Redesigning an antibody Fv against ANASTE_01665

The target was the nucleoid-associated protein ANASTE_01665 from Anaerofustis stercorihominis.

Target sequence: MAKGRMNGMGGGNMQGMMKQMQKMQADMERMQKELEETNYEATSGGGAVKAVVSGEKLVQSIEVDPDMLKEEDAEIICDMIAAAVNEALNKASSDANSKMGSLTGGLGGLNIPGL

Starting Fv, with heavy (H:) and light (L:) chains each numbered sequentially: VH: QVQLPESGPRLVKPSETLSLTCSVSGEPIIIYAELWTWIRQHPGKGLEWIGNILSPRYIRYSPSLKTRLTISIDTSKNQFYLRLNSATAADTAVYYCARQGDVSPDSPNSLTALNVWGQGTTVTVSS VL: DIVMTQSPLSLPVTPGEPASISCRSSQSVLNFLGKNALDWYLQKPGQSPQLLIYLASNRASGVPDRFSGSGSGTYFTLKISRVEAEDVGVYYCMQSRKPPYTFGQGTKVEIK

The two are predicted to dock like this:
């Protein structure tokens, strides 16, 4: 009694697809790590406030012109700080979206029938 | 390609109010991000900073004009404005609007340069 | 107020030769980030001013490398390594350290 051997014709295509997916996963993990280690800077108040954030969305530093601290209401100072931090966070998000979009754009060649 | 066209009456009578509008195109005005600035230049003379605005609560005026000068901003129209009360012949000048702040998309640390200028509008104060 | 003084006020030049303009401030223009808040502008005949140099030594986008800025504290220099006909106009320094922001008197550069 001989065991039937299934045709392995589809196995080659499956192996190639799995290798491609594993490479894509590795590339995405590397990119994510690189983005997390990147710092993003922004200013507000015409340069009176500078904020630095990380790709992990953590505030690394805030610097305020000492003359501004002496002269302005705390509410105005806090609004300038929020503006600088938010702009730096927007830069971090835009950079991540651009770089991840570039990486995943190569997958657009995988056709799905019926789409 | 930010552009800052100035507009308003080109002839103003003495004692009346000089009023100008700067229309910002190519980017939105973001409160607290950049200083929106007025500069003037008297005939045959140099440049004079007259004031700027960051927000409705943060406005700076040249000390020589402070008592007559109002600068305001309207983010819904993407415009900022100049009003100079009690105009005299000494206020005859070319008036520029300008953006003061970030000069480089690659380096956000550029501080307070007048990096974009309007084309300028001549205002004559005369009887 | 920080007074800005330019020298010379008039600078006739021959095309191809170097030019140098100085700017002195009555107070230091060093800001809280350790940068010199000193900028240079060119106003060509019939045009609006344009930014040339910011933070004493950085060229603005599109400015030819024949333009260079240097200096610190209270004394600054703009140099043009080889003047071209298109470089004629009035050059202004400006301090952006603190309001009221102030310009030098201007240096008129013209072909002799």
């Amino acid at each position: 009694m001989a065991k039937g051997r299934m045709n392995g014709m589809g196995g080659g295509n499956m192996q190639g697809m799995m290798k491609q997916m594993q490479k894509m996963q590795a590339d995405m993990e590397r990119m994510q790590k690189e983005l997390e280690e990147t710092n993003y800077e922004a200013t507000s108040g015409g340069g009176a406030v500078k904020a630095v954030v990380s790709g992990e969305k953590l505030v690394q530093s805030i610097e305020v012109d000492p003359d501004m601290l002496k002269e302005e209401d705390a509410e105005i100072i806090c609004d300038m700080i929020a503006a600088a931090v938010n702009e730096a966070l927007n830069k971090a998000s835009s950079d991540a979206n651009s770089k991840m979009g570039s990486l995943t754009g190569g997958l657009g060649g995988l056709n799905i029938p019926g789409l | 390609q930010v552009q800052l066209p100035e507009s308003g009456p080109r002839l103003v009578k003495p004692s009346e109010t000089l009023s100008l509008t700067c229309s910002v195109s190519g980017e939105p005005i973001i409160i607290y991000a950049e200083l929106w600035t007025w500069i003037r230049q008297h005939p045959g003379k140099g440049l004079e900073w007259i004031g700027n605005i960051l927000s409705p609560r943060y406005i700076r005026y040249s000390p020589s004009l402070k008592t007559r000068l109002t600068i305001s901003i309207d983010t819904s129209k993407n415009q900022f404005y100049l009003r100079l009360n009690s105009a005299t012949a000494a206020d005859t000048a070319v008036y520029y609007c300008a953006r003061q702040g970030d000069v480089s998309p690659d380096s956000p640390n550029s501080l307070t340069a007048l990096n974009v200028w309007g084309q300028g509008t001549t205002v004559t104060v005369s009887s | 107020d920080i007074v800005m003084t330019q020298s010379p006020l008039s600078l006739p030049v021959t095309p191809g030769e170097p030019a140098s303009i100085s700017c002195r401030s009555s107070q230091s223009v060093l800001n809280f980030l350790g940068k010199n808040a000193l900028d240079w502008y060119l106003q060509k005949p019939g045009q609006s001013p344009q930014l040339l140099i910011y933070l004493a030594s950085n060229r603005a986008s599109g400015v030819p490398d024949r333009f260079s800025g240097s200096g610190s504290g209270t004394y600054f220099t703009l140099k043009i390594s080889r003047v071209e006909a298109e470089d004629v106009g009035v050059y202004y320094c400006m301090q952006s350290r603190k309001p009221p922001y102030t310009f030098g008197q201007g240096t008129k550069v013209e072909i002799k």

Every structure and outcome here came from computational prediction, and none was measured in an assay.

Round 1. H:Y32→L replaced a CDR-H1 tyrosine that lay against target residues D79 and M80 and shared a backbone hydrogen bond with G45 (target residues carry no prefix). Under this replacement, predicted affinity stayed about level, and the starting design remained the running best. Leucine kept those contacts, suggesting that they did not require an aromatic ring.

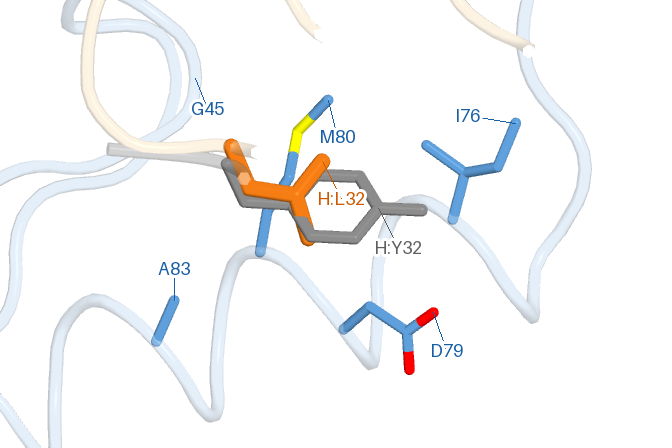
H:Y32→L, with the old side chain in gray, the new one in orange, and target residues G45, I76, D79, M80 and A83 in blue. The close-ups each come from a single predicted structure, whose polar contacts are dashed; the text counts only contacts that most of the models share.

Round 2. H:R57→W replaced a CDR-H2 arginine that formed salt bridges with D73 and E75 and touched I76. The variant was expected to bind about as tightly as the running best and was not kept. Tryptophan lost both bridges and only grazed I76, so the charge seemed dispensable, at least with a large side chain in its place.

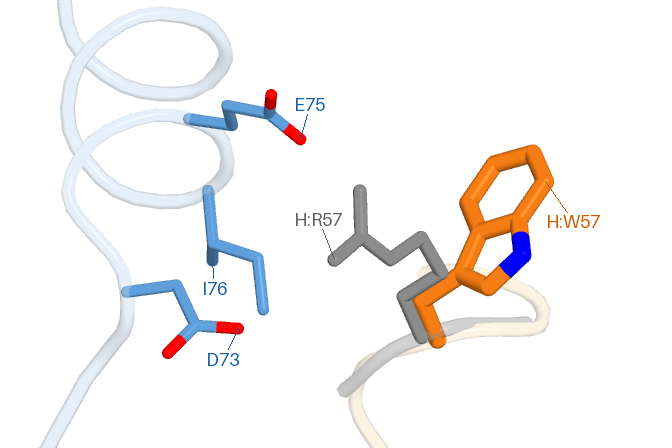
H:R57→W beside target D73, E75 and I76.

Round 3. H:Y32→L/H:Y58→H/L:F32→R altered three aromatic residues. H:Y32 had met G45, D79 and M80, H:Y58 had touched M68, E72 and M80, and L:F32 in CDR-L1 had covered A48 and E63 through P66. Modelled binding deteriorated sharply, and the variant was dropped. It could not be placed reliably on the target, so its contacts were unknown. Since H:Y32→L alone had been tolerated, suspicion fell on the other replacements or the combination.

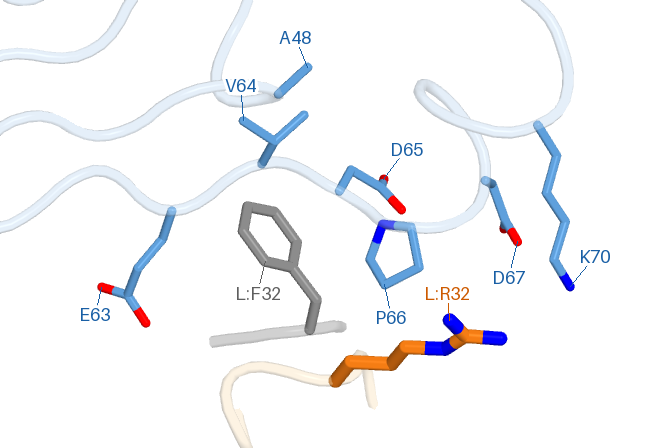
L:F32→R near target A48, E63 through D67 and K70, with the variant laid onto the earlier design's pose.

Round 4. H:D102→E lengthened a CDR-H3 acid that had no consistent contact with the target. According to the model, this likely enhanced binding, and the variant became the running best. Glutamate touched A42, hydrogen-bonded to the T43 backbone and formed a salt bridge with K91. The extra methylene probably brought the carboxylate within reach. Nearby, the H:S110 backbone gained a hydrogen bond to E41, while H:P108 lost its packing there.

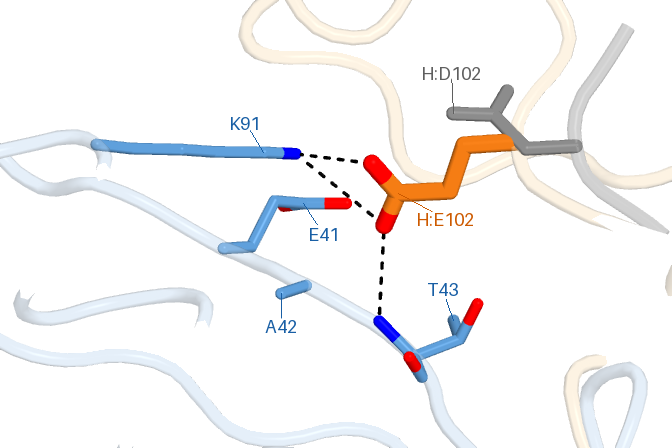
H:D102→E beside target E41, A42, T43 and K91.

Round 5. H:S110→G removed the side chain of a CDR-H3 serine that hydrogen-bonded to E41 and lay along the strand from E41 to T43. Computed affinity hardly moved, and serine stayed. Glycine merely brushed T43, which suggested that the serine's contacts added little net benefit.

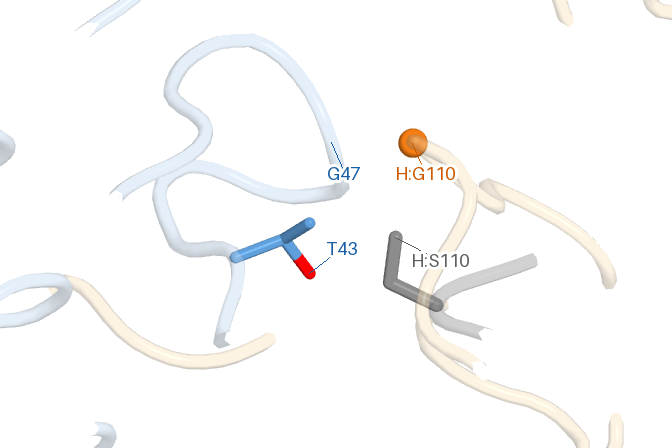
H:S110→G near target T43 and G47, with the old binder laid onto the new pose.

Round 6. L:F32→A removed the ring covering A48 and E63 through P66. Weaker binding was expected than for the running best, so phenylalanine stayed. Alanine retained only P66, the binder shifted, and H:E102 lost its bridge to K91. The broad ring probably helped to seat the whole Fv.

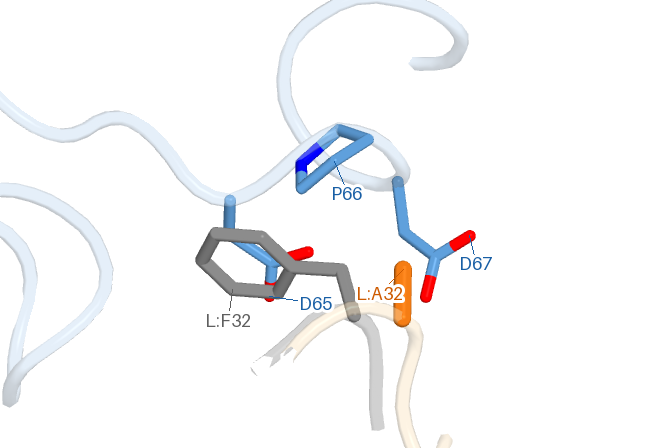
L:F32→A near target D65, P66 and D67, with the old binder laid onto the new pose.

Round 7. H:Y58→R replaced the CDR-H2 tyrosine resting on M68, E72 and M80. Predicted binding held steady, and the running best was unchanged. Arginine still touched M68 and formed a salt bridge with E72, but gave up M80, while L:R97 lost its bridge to D65. Gains and losses may have cancelled.

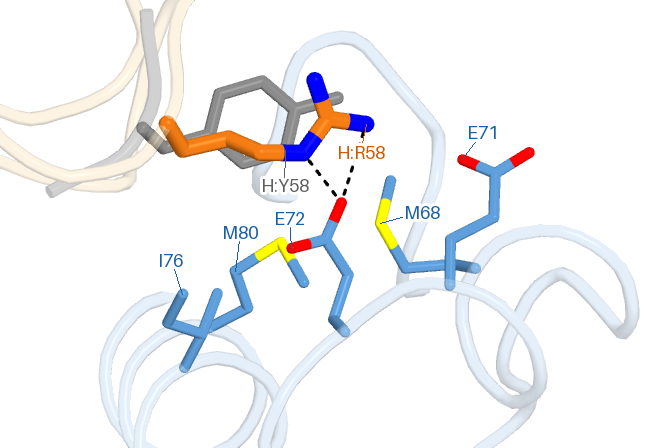
H:Y58→R beside target M68, E71, E72, I76 and M80.

Round 8. H:R57→G removed the side chain that paired with D73 and E75 and leaned on I76. The model indicated that this likely diminished binding, and arginine stayed. Glycine lost both bridges and scarcely reached I76, much like the tolerated tryptophan, so contacts alone did not explain the difference. Bulk may have mattered, or glycine may have loosened the loop.

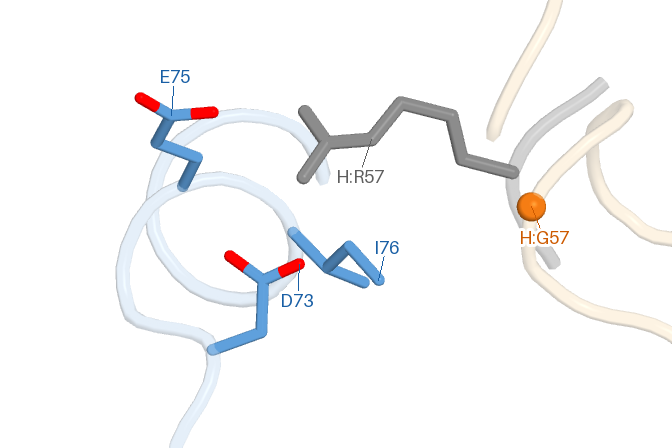
H:R57→G beside target D73, E75 and I76.

Round 9. H:A33→L enlarged a CDR-H1 residue whose backbone hydrogen-bonded to that of G45. Under this replacement, predicted affinity rose, and it joined H:D102→E in the running best. Leucine preserved the bond and added packing against S44 and E87, probably filling space that the alanine methyl could not reach.

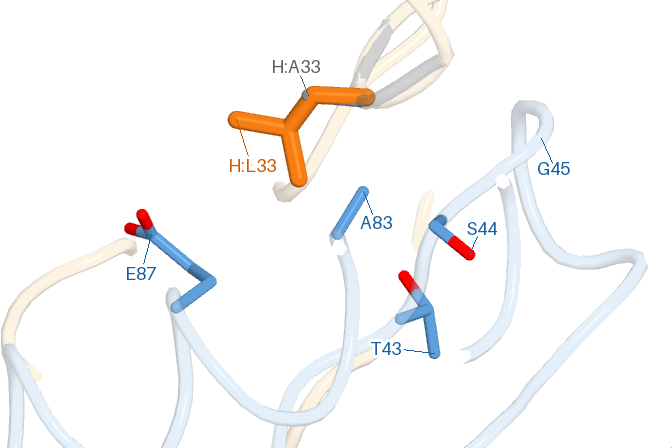
H:A33→L beside target T43, S44, G45, A83 and E87.

Round 10. H:L54→Y/L:F32→D/L:L33→H changed the CDR-H2 leucine on G45 and M80, the ring over A48 and E63 through P66, and the CDR-L1 leucine on K50 and E63. The variant was expected to bind far more weakly than the running best and was discarded. H:Y54 kept the old contacts, but L:H33 only skimmed G47 and E63, and L:D32 touched P66 close to the acidic D65 and D67. Heavy-chain hydrogen bonds to G45 and T43 also disappeared. Charge repulsion and lost packing were plausible causes, though no replacement was isolated.

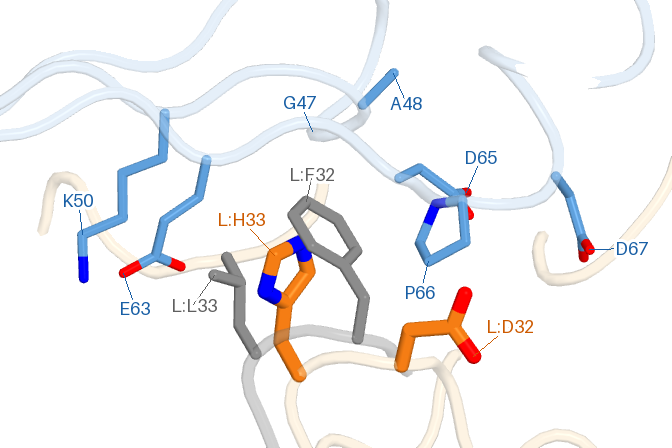
L:F32→D/L:L33→H near target K50, E63, D65, P66 and D67.

Round 11. L:K98→H replaced a CDR-L3 lysine in glancing contact with D67. Modelled binding was essentially unchanged, and lysine stayed. Histidine touched D67 just as lightly, suggesting a peripheral position.

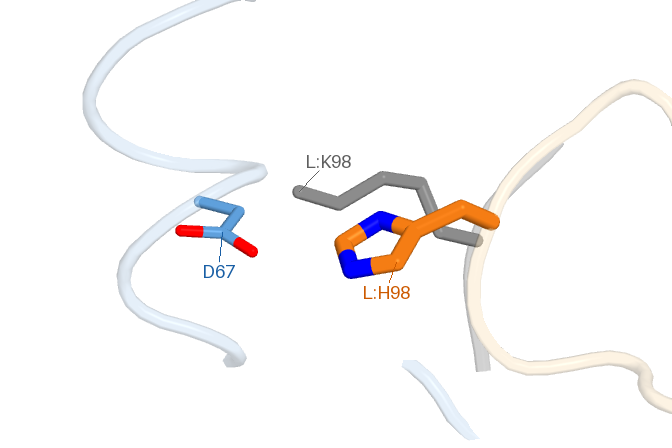
L:K98→H beside target D67.

Round 12. H:Q100→E put an acid in place of a CDR-H3 amide that hydrogen-bonded to the G46 backbone. By the model's account, this likely had little effect on binding, and it was not adopted. Glutamate, whose charged side chain cannot donate a hydrogen bond, only grazed G46. The bridges from H:R60 to E72 and L:R97 to D65 also vanished, leaving the level outcome unexplained by contacts.

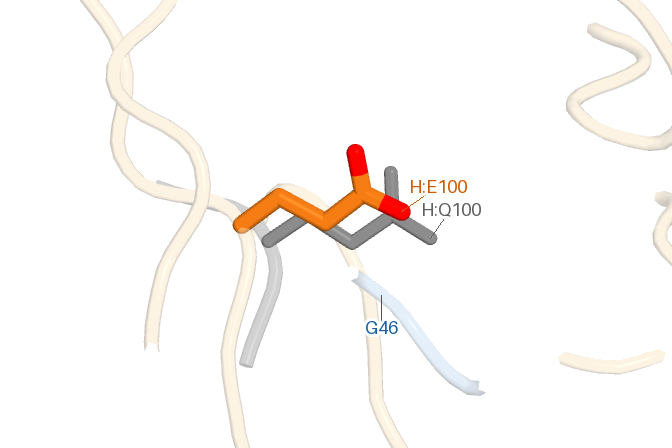
H:Q100→E beside target G46.

Round 13. H:S107→D/H:P108→I/L:R97→S changed two CDR-H3 residues that brushed K91 and E41, respectively, and the CDR-L3 arginine paired with D65 and D67. Computed affinity fell, and the running best stood. H:I108 settled against E41 and K50, but neither H:D107 nor L:S97 held a lasting contact, and hydrogen bonds to G45 and T43 were lost. Losing the arginine's bridges may have contributed, although its share could not be separated.

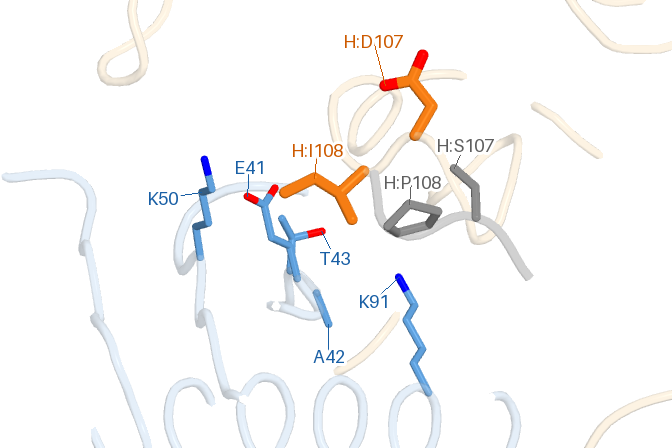
H:S107→D/H:P108→I near target E41, A42, T43, K50 and K91, with the old binder laid onto the new pose.

Round 14. H:L35→Y/H:E102→P/H:S110→A replaced a CDR-H1 leucine on G45 and G46, the glutamate linked to T43 and K91, and the serine on E41 and A42. The expectation was looser binding than for the running best, and the variant was set aside. Tyrosine kept the leucine's contacts, but proline only skimmed T43 and alanine had no regular partner. Loss of the glutamate's bonds was a plausible cause given round 4, but was not tested alone here.

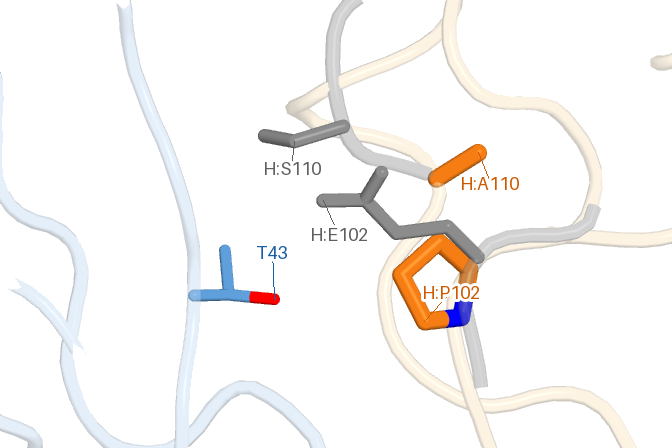
H:E102→P/H:S110→A near target T43, with the old binder laid onto the new pose.

Round 15. L:N31→H changed a CDR-L1 asparagine with no persistent target contact. Predicted binding stayed on a par with the running best, which was retained. Histidine reached G47 and D65, apparently too lightly to matter.

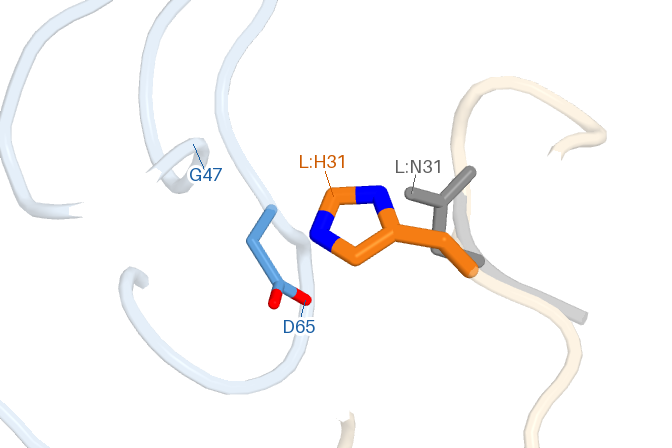
L:N31→H beside target G47 and D65.

Round 16. H:L54→A/H:P108→R/L:N31→H replaced the leucine on G45 and M80, the proline grazing E41, and the asparagine that lacked a steady partner. The model suggested that the combination likely enhanced binding, and it became the running best. H:A54 made no stable contact, while H:R108 and L:H31 only brushed E41 and G47, respectively. Elsewhere, H:R57 regained a bridge to D73, and H:Y58 traded M68 for I76. These contacts did not clearly explain the gain. Added positive charge near an acidic surface or a resettled CDR-H2 may have helped, but no single replacement could be credited.

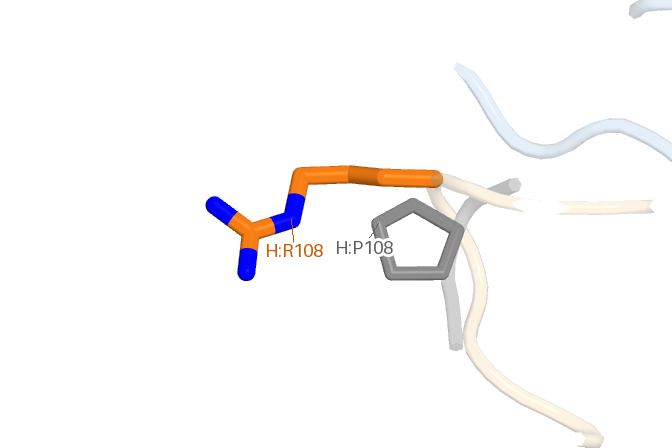
H:P108→R, with no target residue close enough to be drawn.

The best design overall carried H:A33→L/H:L54→A/H:D102→E/H:P108→R/L:N31→H. It was predicted to bind far better than the starting Fv, with a confidently modelled interface.

Final sequence: VH: QVQLPESGPRLVKPSETLSLTCSVSGEPIIIYLELWTWIRQHPGKGLEWIGNIASPRYIRYSPSLKTRLTISIDTSKNQFYLRLNSATAADTAVYYCARQGEVSPDSRNSLTALNVWGQGTTVTVSS VL: DIVMTQSPLSLPVTPGEPASISCRSSQSVLHFLGKNALDWYLQKPGQSPQLLIYLASNRASGVPDRFSGSGSGTYFTLKISRVEAEDVGVYYCMQSRKPPYTFGQGTKVEIK

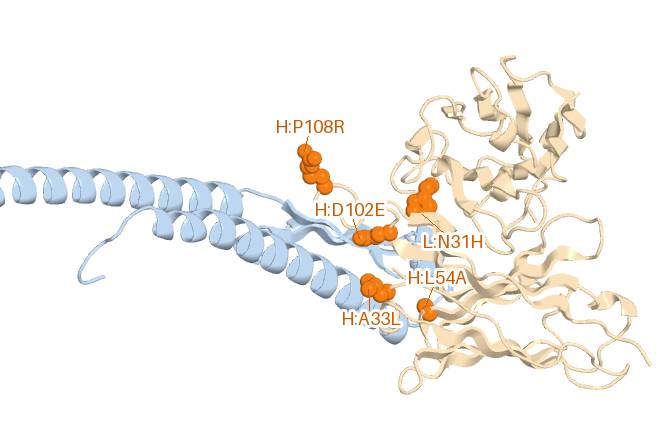
The whole final complex, with the target in pale blue, the binder in pale orange and side chains that differ from the start as orange spheres.

The predictions favored a binder that held the target's G45–G46 loop through backbone hydrogen bonds and reached the surfaces beside it. The clearest gains came from leucine at H:33, contacting E87, and glutamate at H:102, long enough to engage T43 and K91. They also favored a broad hydrophobic side chain, phenylalanine, at L:32 over A48 and E63 through P66.

Arginines at H:57, H:60 and L:97 complemented the acidic stretch from D65 to E75, though individual salt bridges were often expendable. H:32 accepted leucine, H:57 tryptophan and H:58 arginine, while H:A54, H:R108 and L:H31 were favored only as a set. The predictions argued against alanine at L:32 and glycine at H:57 and, less directly, against combinations that put a charge at L:32 or removed H:E102 or L:R97.